A methionine on a loop just beyond a helix sits in the middle of this site on a DUF302 domain-containing protein from a Chloroflexota bacterium. The binder is a nanobody, and both chains are numbered sequentially as shown. All structures and binding outcomes here are computed predictions rather than laboratory measurements.

Target: MFQVMLEFDEEWAVNDSHRVEGNFDCEIAVSPIIAKRRAGVYLAMHVTMMTLAGTPTLVVGERPVWRCPVYFNYLPLGEVGTLGTIEVDAQTGEAIPLTPEQISAMQERANAIATRLAPRAVAAV

Starting nanobody: EVQLVESGGGLVQTGDSLRLSCAASGSISSGFIAAWFRQAPGKQRELVARVFSDGSTLYADFAKVRFTISRDTAKQTVYLQMSSLRPEDTAVYYCAVKANGRDYWGQGTQVTVSS

Backbone model:
């Protein structure tokens, strides 16, 4: 599935109903399949080999990006949790680096899931 | 204790093929995840390929066309078939396995591709 996300200023009036019309003209040089792959490579190198990048969403703004959810893939259960998000620049195809804090948080979430799911018989990860 | 033993590296010429093997000693679960990484002199370690236990794969861009990762769960062995080798592929190649709740790494095997 291909999705587009629009970001708006915080100046939206509370309780008002508005019609939103927009025109966007930006070059998307990187396909979602390539973005997903590059996100997955980054995650495996920097977070854990057990990460999986999910379906990208195109986020249109000053810099278009492919935003991917990050899943934890714990076998034999498969995808068992969401660790966060990662973005890939839709023009260059480079993963936007996660901060050390983001990496640590993803690793802590993954470890917590693995610990909860790691009885002796199921701890095959 | 599980140990990973890599083999198959060596000196080859541009255009050659090599098959790297990584065998686990000791028992690991059939649900293991495996990867190959490489590190060239003066460069950061980079992912070459990863395979999940269900057989799904992930490749770095440089590897997508020329390299194939596979695993034999019964033999507890991971392979990297490399074809159309280039001088840029010169690196130490490391096998990594996630199993039994732990990460295991091999000692690395040198691949040198001469022009």
């Amino acid at each position: 599935m291909f999705q587009v996300m629009l970001e708006f200023d915080e100046e939206w009036a509370v309780n008002d109903s508005h019609r939103v019309e927009g025109n966007f003209d930006c070059e998307i040089a990187v396909s979602p399949i390539i973005a997903k792959r590059r996100a997955g490579v980054y995650l495996a190198m920097h977070v854990t080999m057990m990460t999986l990048a999910g379906t990208p969403t195109l986020v249109v703004g000053e810099r278009p990006v492919w935003r991917c959810p990050v899943y934890f893939n714990y076998l034999p259960l498969g995808e068992v949790g969401t660790l966060g998000t990662i973005e890939v620049d839709a023009q260059t195809g480079e993963a936007i680096p996660l901060t050390p804090e983001q990496i640590s948080a993803m690793q802590e979430r993954a470890n917590a899931i693995a610990t909860r799911l790691a009885p002796r018989a199921v701890a095959a990860v | 204790e599980v140990q990973l033993v890599e083999s198959g590296g060596g000196l080859v010429q541009t255009g050659d093929s090599l098959r790297l093997s990584c065998a686990a000693s000791g028992s690991i679960s059939s649900g293991f995840i495996a990867a190959w990484f490489r590190q060239a002199p003066g460069k950061q370690r980079e992912l070459v390929a990863r395979v999940f236990s269900d057989g799904s794969t992930l490749y770095a861009d440089f590897a997508k066309v020329r390299f194939t990762i596979s695993r034999d769960t019964a033999k507890q062995t991971v392979y990297l078939q490399m074809s159309s080798l280039r001088p840029e592929d010169t690196a130490v190649y490391y096998c990594a396995v996630k199993a039994n709740g732990r990460d295991y790494w091999g000692q690395g095997t040198q691949v040198t591709v001469s022009s």

That methionine, the target's M49, meets the binder's F37, R50 and A96. The target's helix presents V41 and M45 to the binder's L47, while its R37 and R38 form salt bridges with the binder's D61. The starting nanobody serves as the current lead.

The first mutant carries L58D in CDR2, where leucine rests against the target's helix at R37, G40 and V41. The result is a large predicted loss, and the model cannot place the binder reliably. Despite the nearby arginine, a short, charged side chain is probably a poor cover for this largely nonpolar patch.

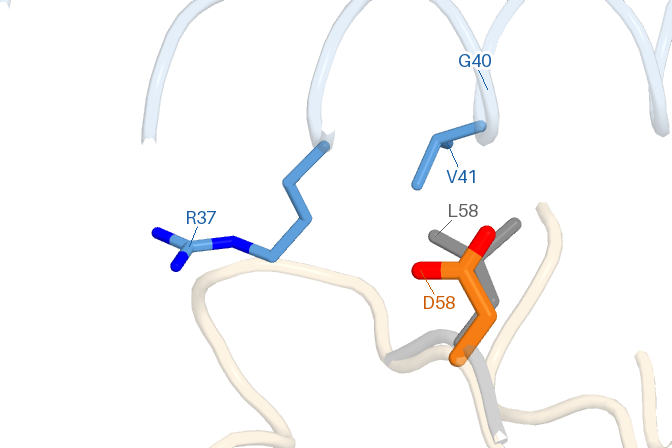
L58D is overlaid on the earlier pose near target R37, G40 and V41, with the old side chain gray, the new one orange and the target's residues blue. Each close-up shows one of several predicted models, with close polar atoms joined by dashes; the discussion ignores those that don't recur across predictions.

F52M replaces a CDR2 ring that lies against the target's N73. The swap is predicted to be neutral and is not kept. Methionine reaches the target's L52 as well as N73, perhaps just making up for the lost ring.

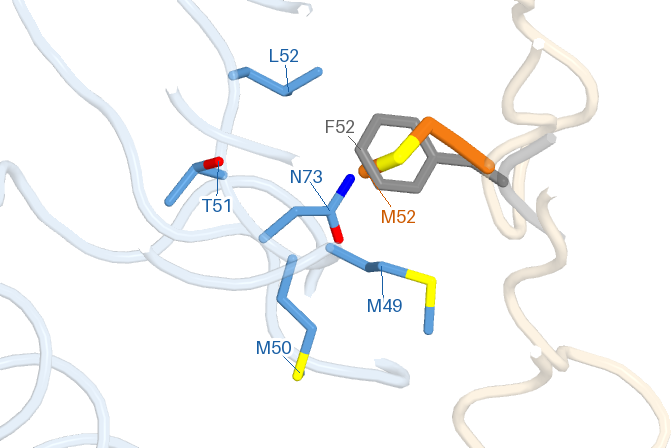
F52M is shown with target M49, M50, T51, L52 and N73.

In CDR3, D103F changes an aspartate that only brushes the target's M49. This mutant is far less likely to bind, by the model, and has no dependable pose. So light a contact explains little, though the aspartate may serve a polar or loop-shaping role that a ring cannot.

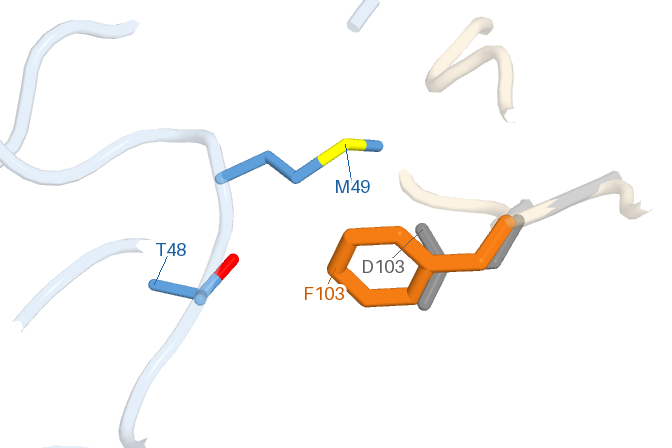
D103F is overlaid on the earlier pose beside target T48 and M49.

The next mutant combines S53D and Y59F in CDR2 with K98A in CDR3. On the target, the serine contacts L75, the tyrosine grazes R37 and V41, and the lysine lies against M50. The combination comes out ahead in the prediction and becomes the current lead.

The pose shifts: D53 stays against the target's L75, F59 has no persistent contact, and A98 lightly meets the target's M49, M50 and L75. The binder's I33 moves from M50 to L75, and its D103 gains packing and a hydrogen bond with the target's T48. Its R50 loosens from M49 and loses a backbone hydrogen bond to the target's T51. Removing a long, charged side chain beside the methionines may help, but this mutant cannot apportion the credit.

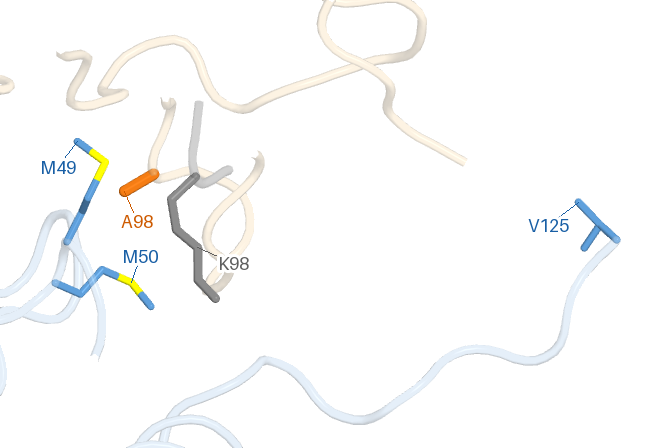
K98A is shown with target M49, M50 and V125.

I33E, L58V and R102G together alter all three CDRs. The isoleucine now leans on the target's L75, the leucine on R37, and the arginine skims M50. The model predicts a large loss and finds no reliable arrangement. Placing a charge against L75 and shortening the helix contact are both plausible causes.

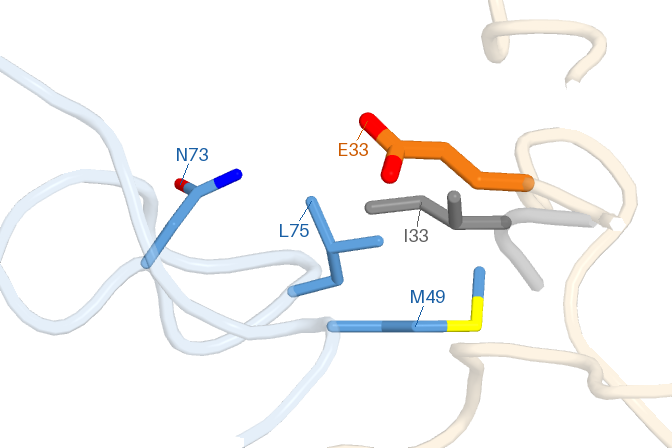
I33E is shown with target M49, N73 and L75.

Another mutant joins I33F and A34T in CDR1 with R102P. Besides the isoleucine's contact with the target's L75, these positions only graze its M49 and M50. The set is predicted to be strongly deleterious, leaving the pose uncertain. Added bulk could crowd the interface, or proline could distort CDR3.

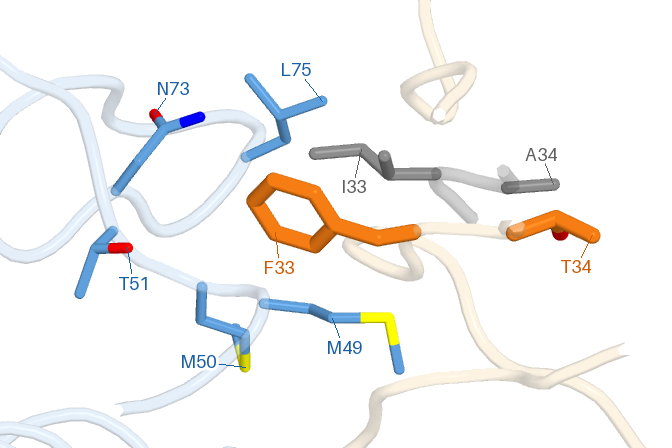
I33F and A34T are shown with target M49, M50, T51, N73 and L75.

G101R puts a long side chain on a CDR3 glycine lying at the fringe of the target's M50 and Y74. It comes out behind in the prediction. Yet arginine contacts the target's Y74 and A118 and hydrogen-bonds to T115, while the binder's R50 regains T51 and its F52 reaches L52. These additions do not explain the loss; the loop may need glycine's flexibility.

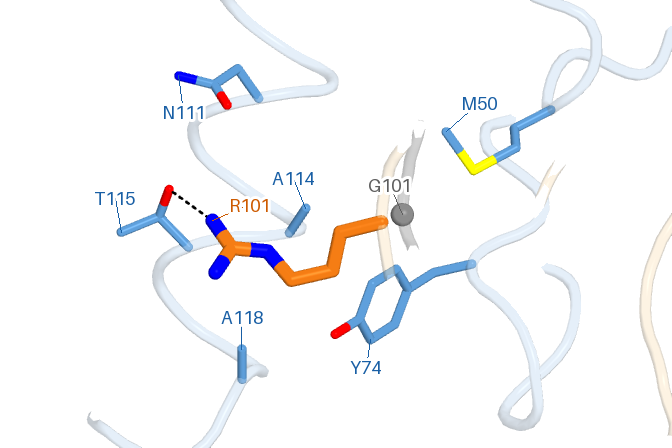
G101R is shown with target M50, Y74, T115 and A118.

F32V, R50V and L58E arrive together. On the target, the phenylalanine brushes L75, the arginine lightly meets G40, A44 and M49, and the leucine contacts R37. Predicted binding falls steeply, with no trustworthy pose. An acid at position 58 echoes L58D, although losing the arginine could matter as much.

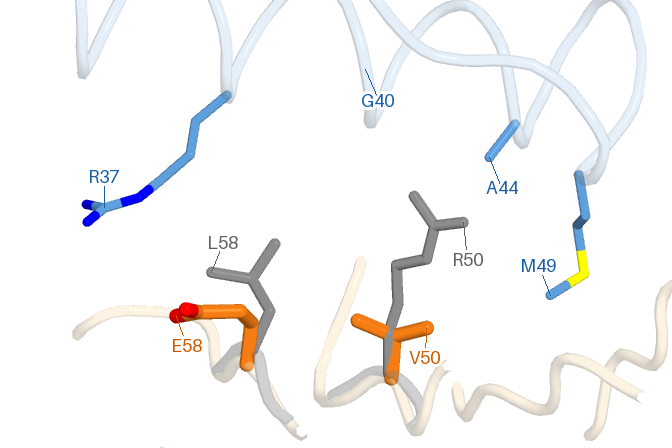
L58E and R50V are overlaid on the earlier pose near target R37, G40, A44 and M49.

A98K restores the original lysine where alanine sits lightly against the target's M49, M50 and L75. The model rates this mutant much less likely to bind and cannot settle its position. The shifted interface seems to leave little room for a long, charged side chain, which supports a role for K98A in the earlier gain.

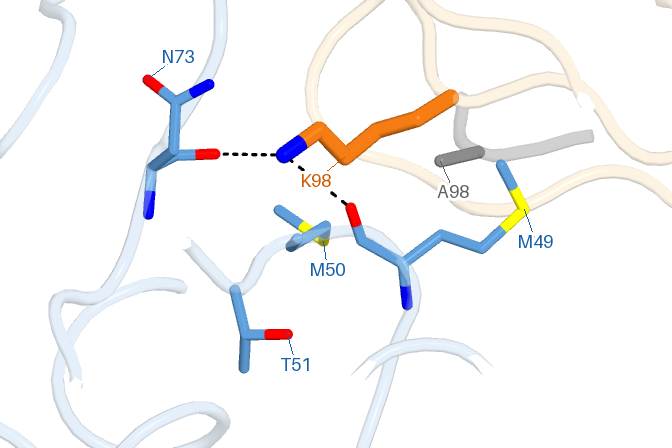
A98K is shown with target M49, M50, T51 and N73.

The following mutant carries I33P, F59Y and A98F. The isoleucine contacts the target's L75, the phenylalanine has no regular partner, and the alanine borders the two loop methionines. A large predicted loss follows, without a credible pose. Proline may bend CDR1, or a ring may overfill position 98, but neither is tested alone.

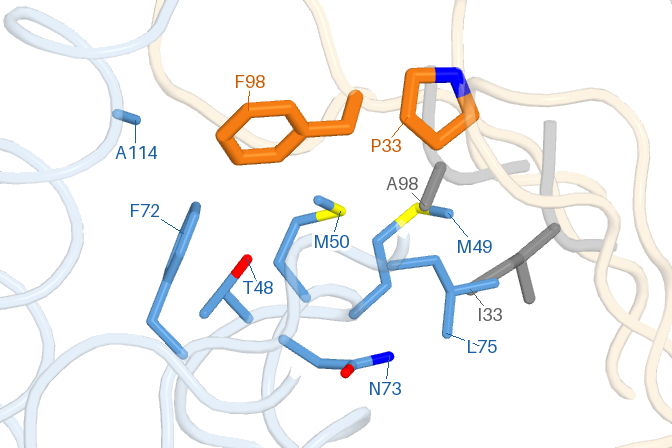
A98F and I33P are shown with target M49, M50, N73 and L75.

F52M is now tried in the current lead, where the phenylalanine has no lasting target contact. It is predicted to be beneficial and is carried forward. Methionine again reaches the target's L52 and N73. The binder's S30 gains the target's P76 and its I33 gains M49 and M50, while its D103 gives up packing with T48 and a hydrogen bond to M49's backbone. The once neutral swap probably helps now because it creates contacts without sacrificing any made by the ring.

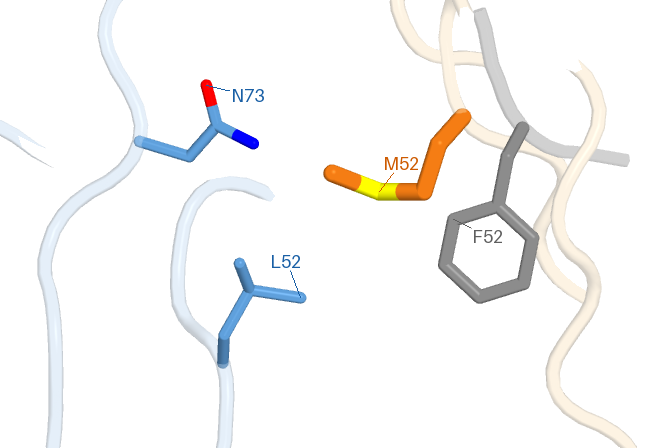
F52M is shown with target L52 and N73.

I33V trims one carbon from a side chain nestled among the target's M49, M50 and L75. The swap is predicted to be deleterious. Valine keeps M49 and L75 but misses M50, and the binder's S30 slips away from P76. Isoleucine's extra reach apparently helps fill this hydrophobic cluster.

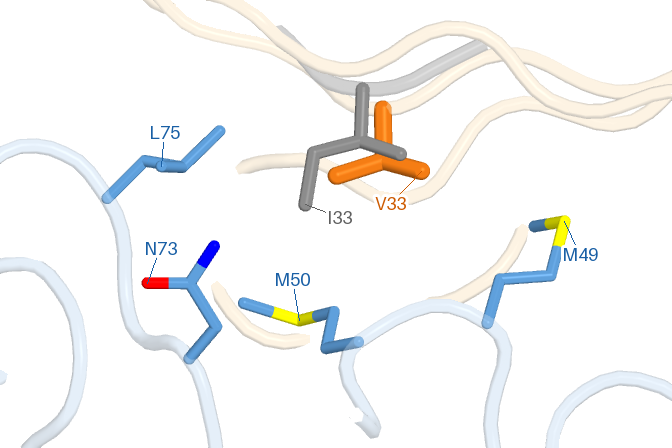
I33V is shown with target M49, M50, N73 and L75.

D103G removes the side chain of an aspartate that hydrogen-bonds to the target's T48. The mutant falls far behind in the prediction and has no well-defined pose. The lost bond may contribute, but D103F fared badly before that bond appeared, so aspartate may also support the shape of CDR3.

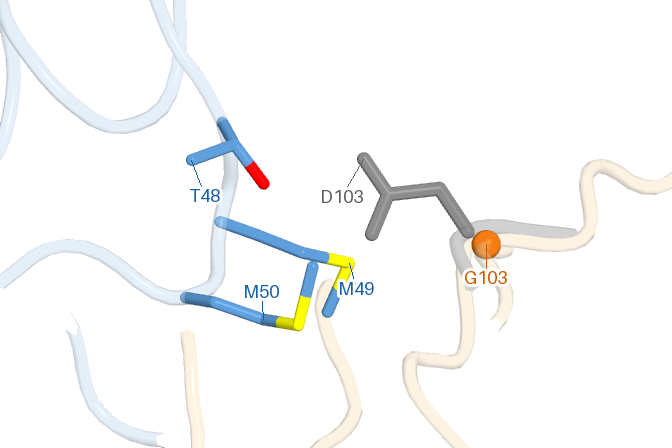
D103G is overlaid on the earlier pose near target T48, M49 and M50.

V97F enlarges a residue at the base of CDR3 that just grazes the target's M49. It brings a predicted gain and joins the current lead. The ring touches M49 just as lightly, so the contacts offer no explanation; better packing within the nanobody is one possibility.

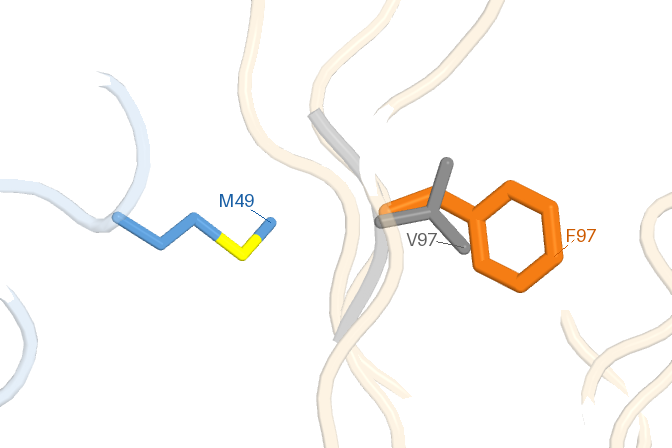
V97F is shown with target M49.

S30G, F32A and R50N shorten three side chains. The two CDR1 residues skim the target's L75, and the serine also P76. The arginine by now lies against the target's M49 and hydrogen-bonds to the backbone of M49 and T51. The mutant is far less likely to bind, by the model. G30 and A32 keep faint contacts, but N50 has no consistent partner, and new packing by the binder's E46 on M45 and D103 on M49 does not compensate. The lost backbone bonds are the likeliest cause, though R50N is not isolated.

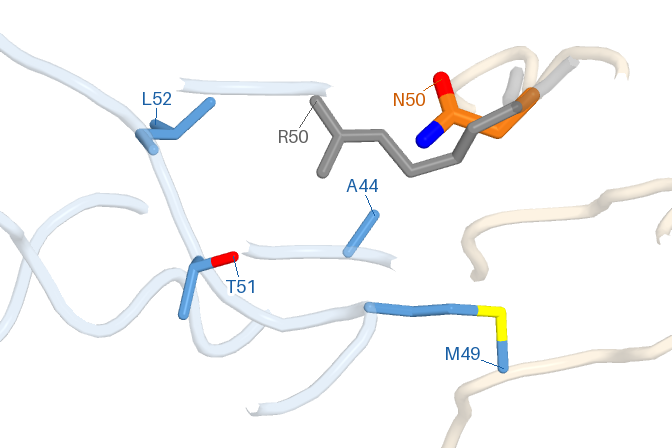
R50N is shown with target A44, M49, T51 and L52.

D53R reverses the charge of a CDR2 residue resting against the target's L75. The predicted loss is large. Arginine still contacts L75, so the contacts leave this unexplained; its size or positive charge may suit the spot poorly.

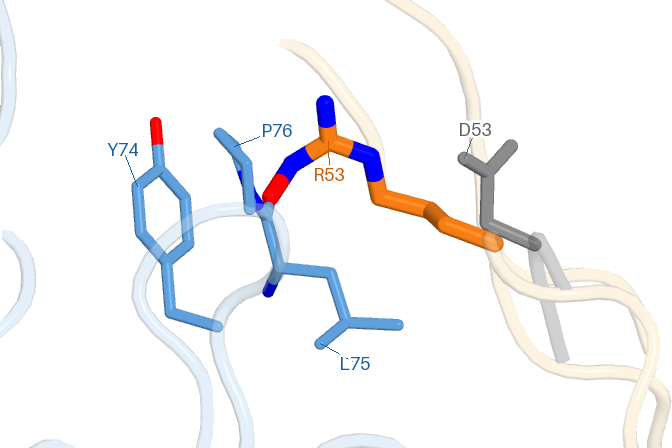
D53R is shown with target Y74, L75 and P76.

S30R lengthens a CDR1 serine that brushes the target's L75 and P76. Predicted binding is essentially unchanged, and the current lead stays. Arginine lies against P76, probably too near the edge of the interface to matter much.

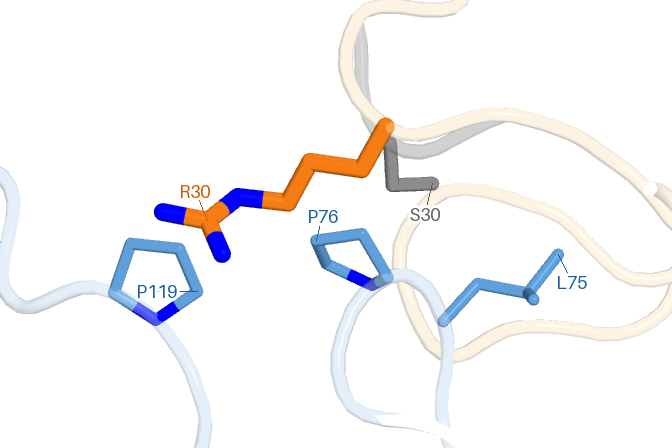
S30R is shown with target L75, P76 and P119.

The best design overall carries F52M, S53D, Y59F, V97F and K98A, and comes out far ahead of the start in the prediction, with a confidently modelled interface.

Final nanobody: EVQLVESGGGLVQTGDSLRLSCAASGSISSGFIAAWFRQAPGKQRELVARVMDDGSTLFADFAKVRFTISRDTAKQTVYLQMSSLRPEDTAVYYCAFAANGRDYWGQGTQVTVSS

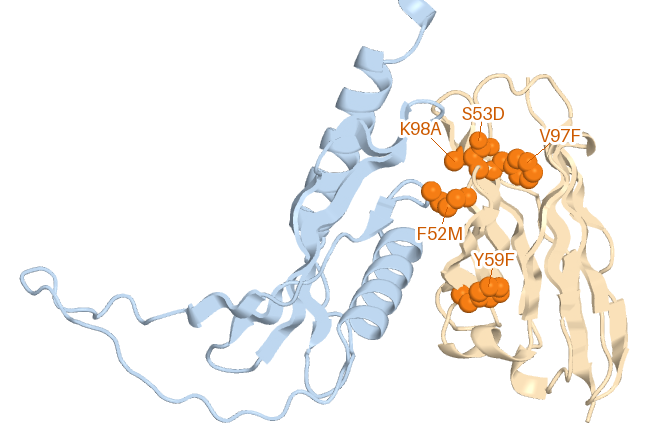
The final complex has the target in pale blue, the binder in pale orange and the side chains that differ from the start as orange spheres.

For this target, the predictions favor a closely fitted nonpolar surface around M49, M50 and L75, supplied by the binder's I33 and its small A96 and A98. The target's helix is covered by the binder's F37, L47 and L58, and its L52 and N73 suit a flexible methionine at binder position 52. The binder's R50 supplies hydrogen bonds to the loop's backbone, and its D61 pairs with the target's R37 and R38, although the binder's K64 leaves a like charge near R37. D61, F37, L47 and A96 are never varied, so their importance is inferred from contacts alone.

The predictions also favor keeping the binder's D53, F97, G101 and D103, for reasons less visible at the interface. They argue against an acid at binder position 58, a shorter side chain at 33, lysine at 98 in the shifted pose, arginine at 53 or 101 and, less certainly, giving up R50.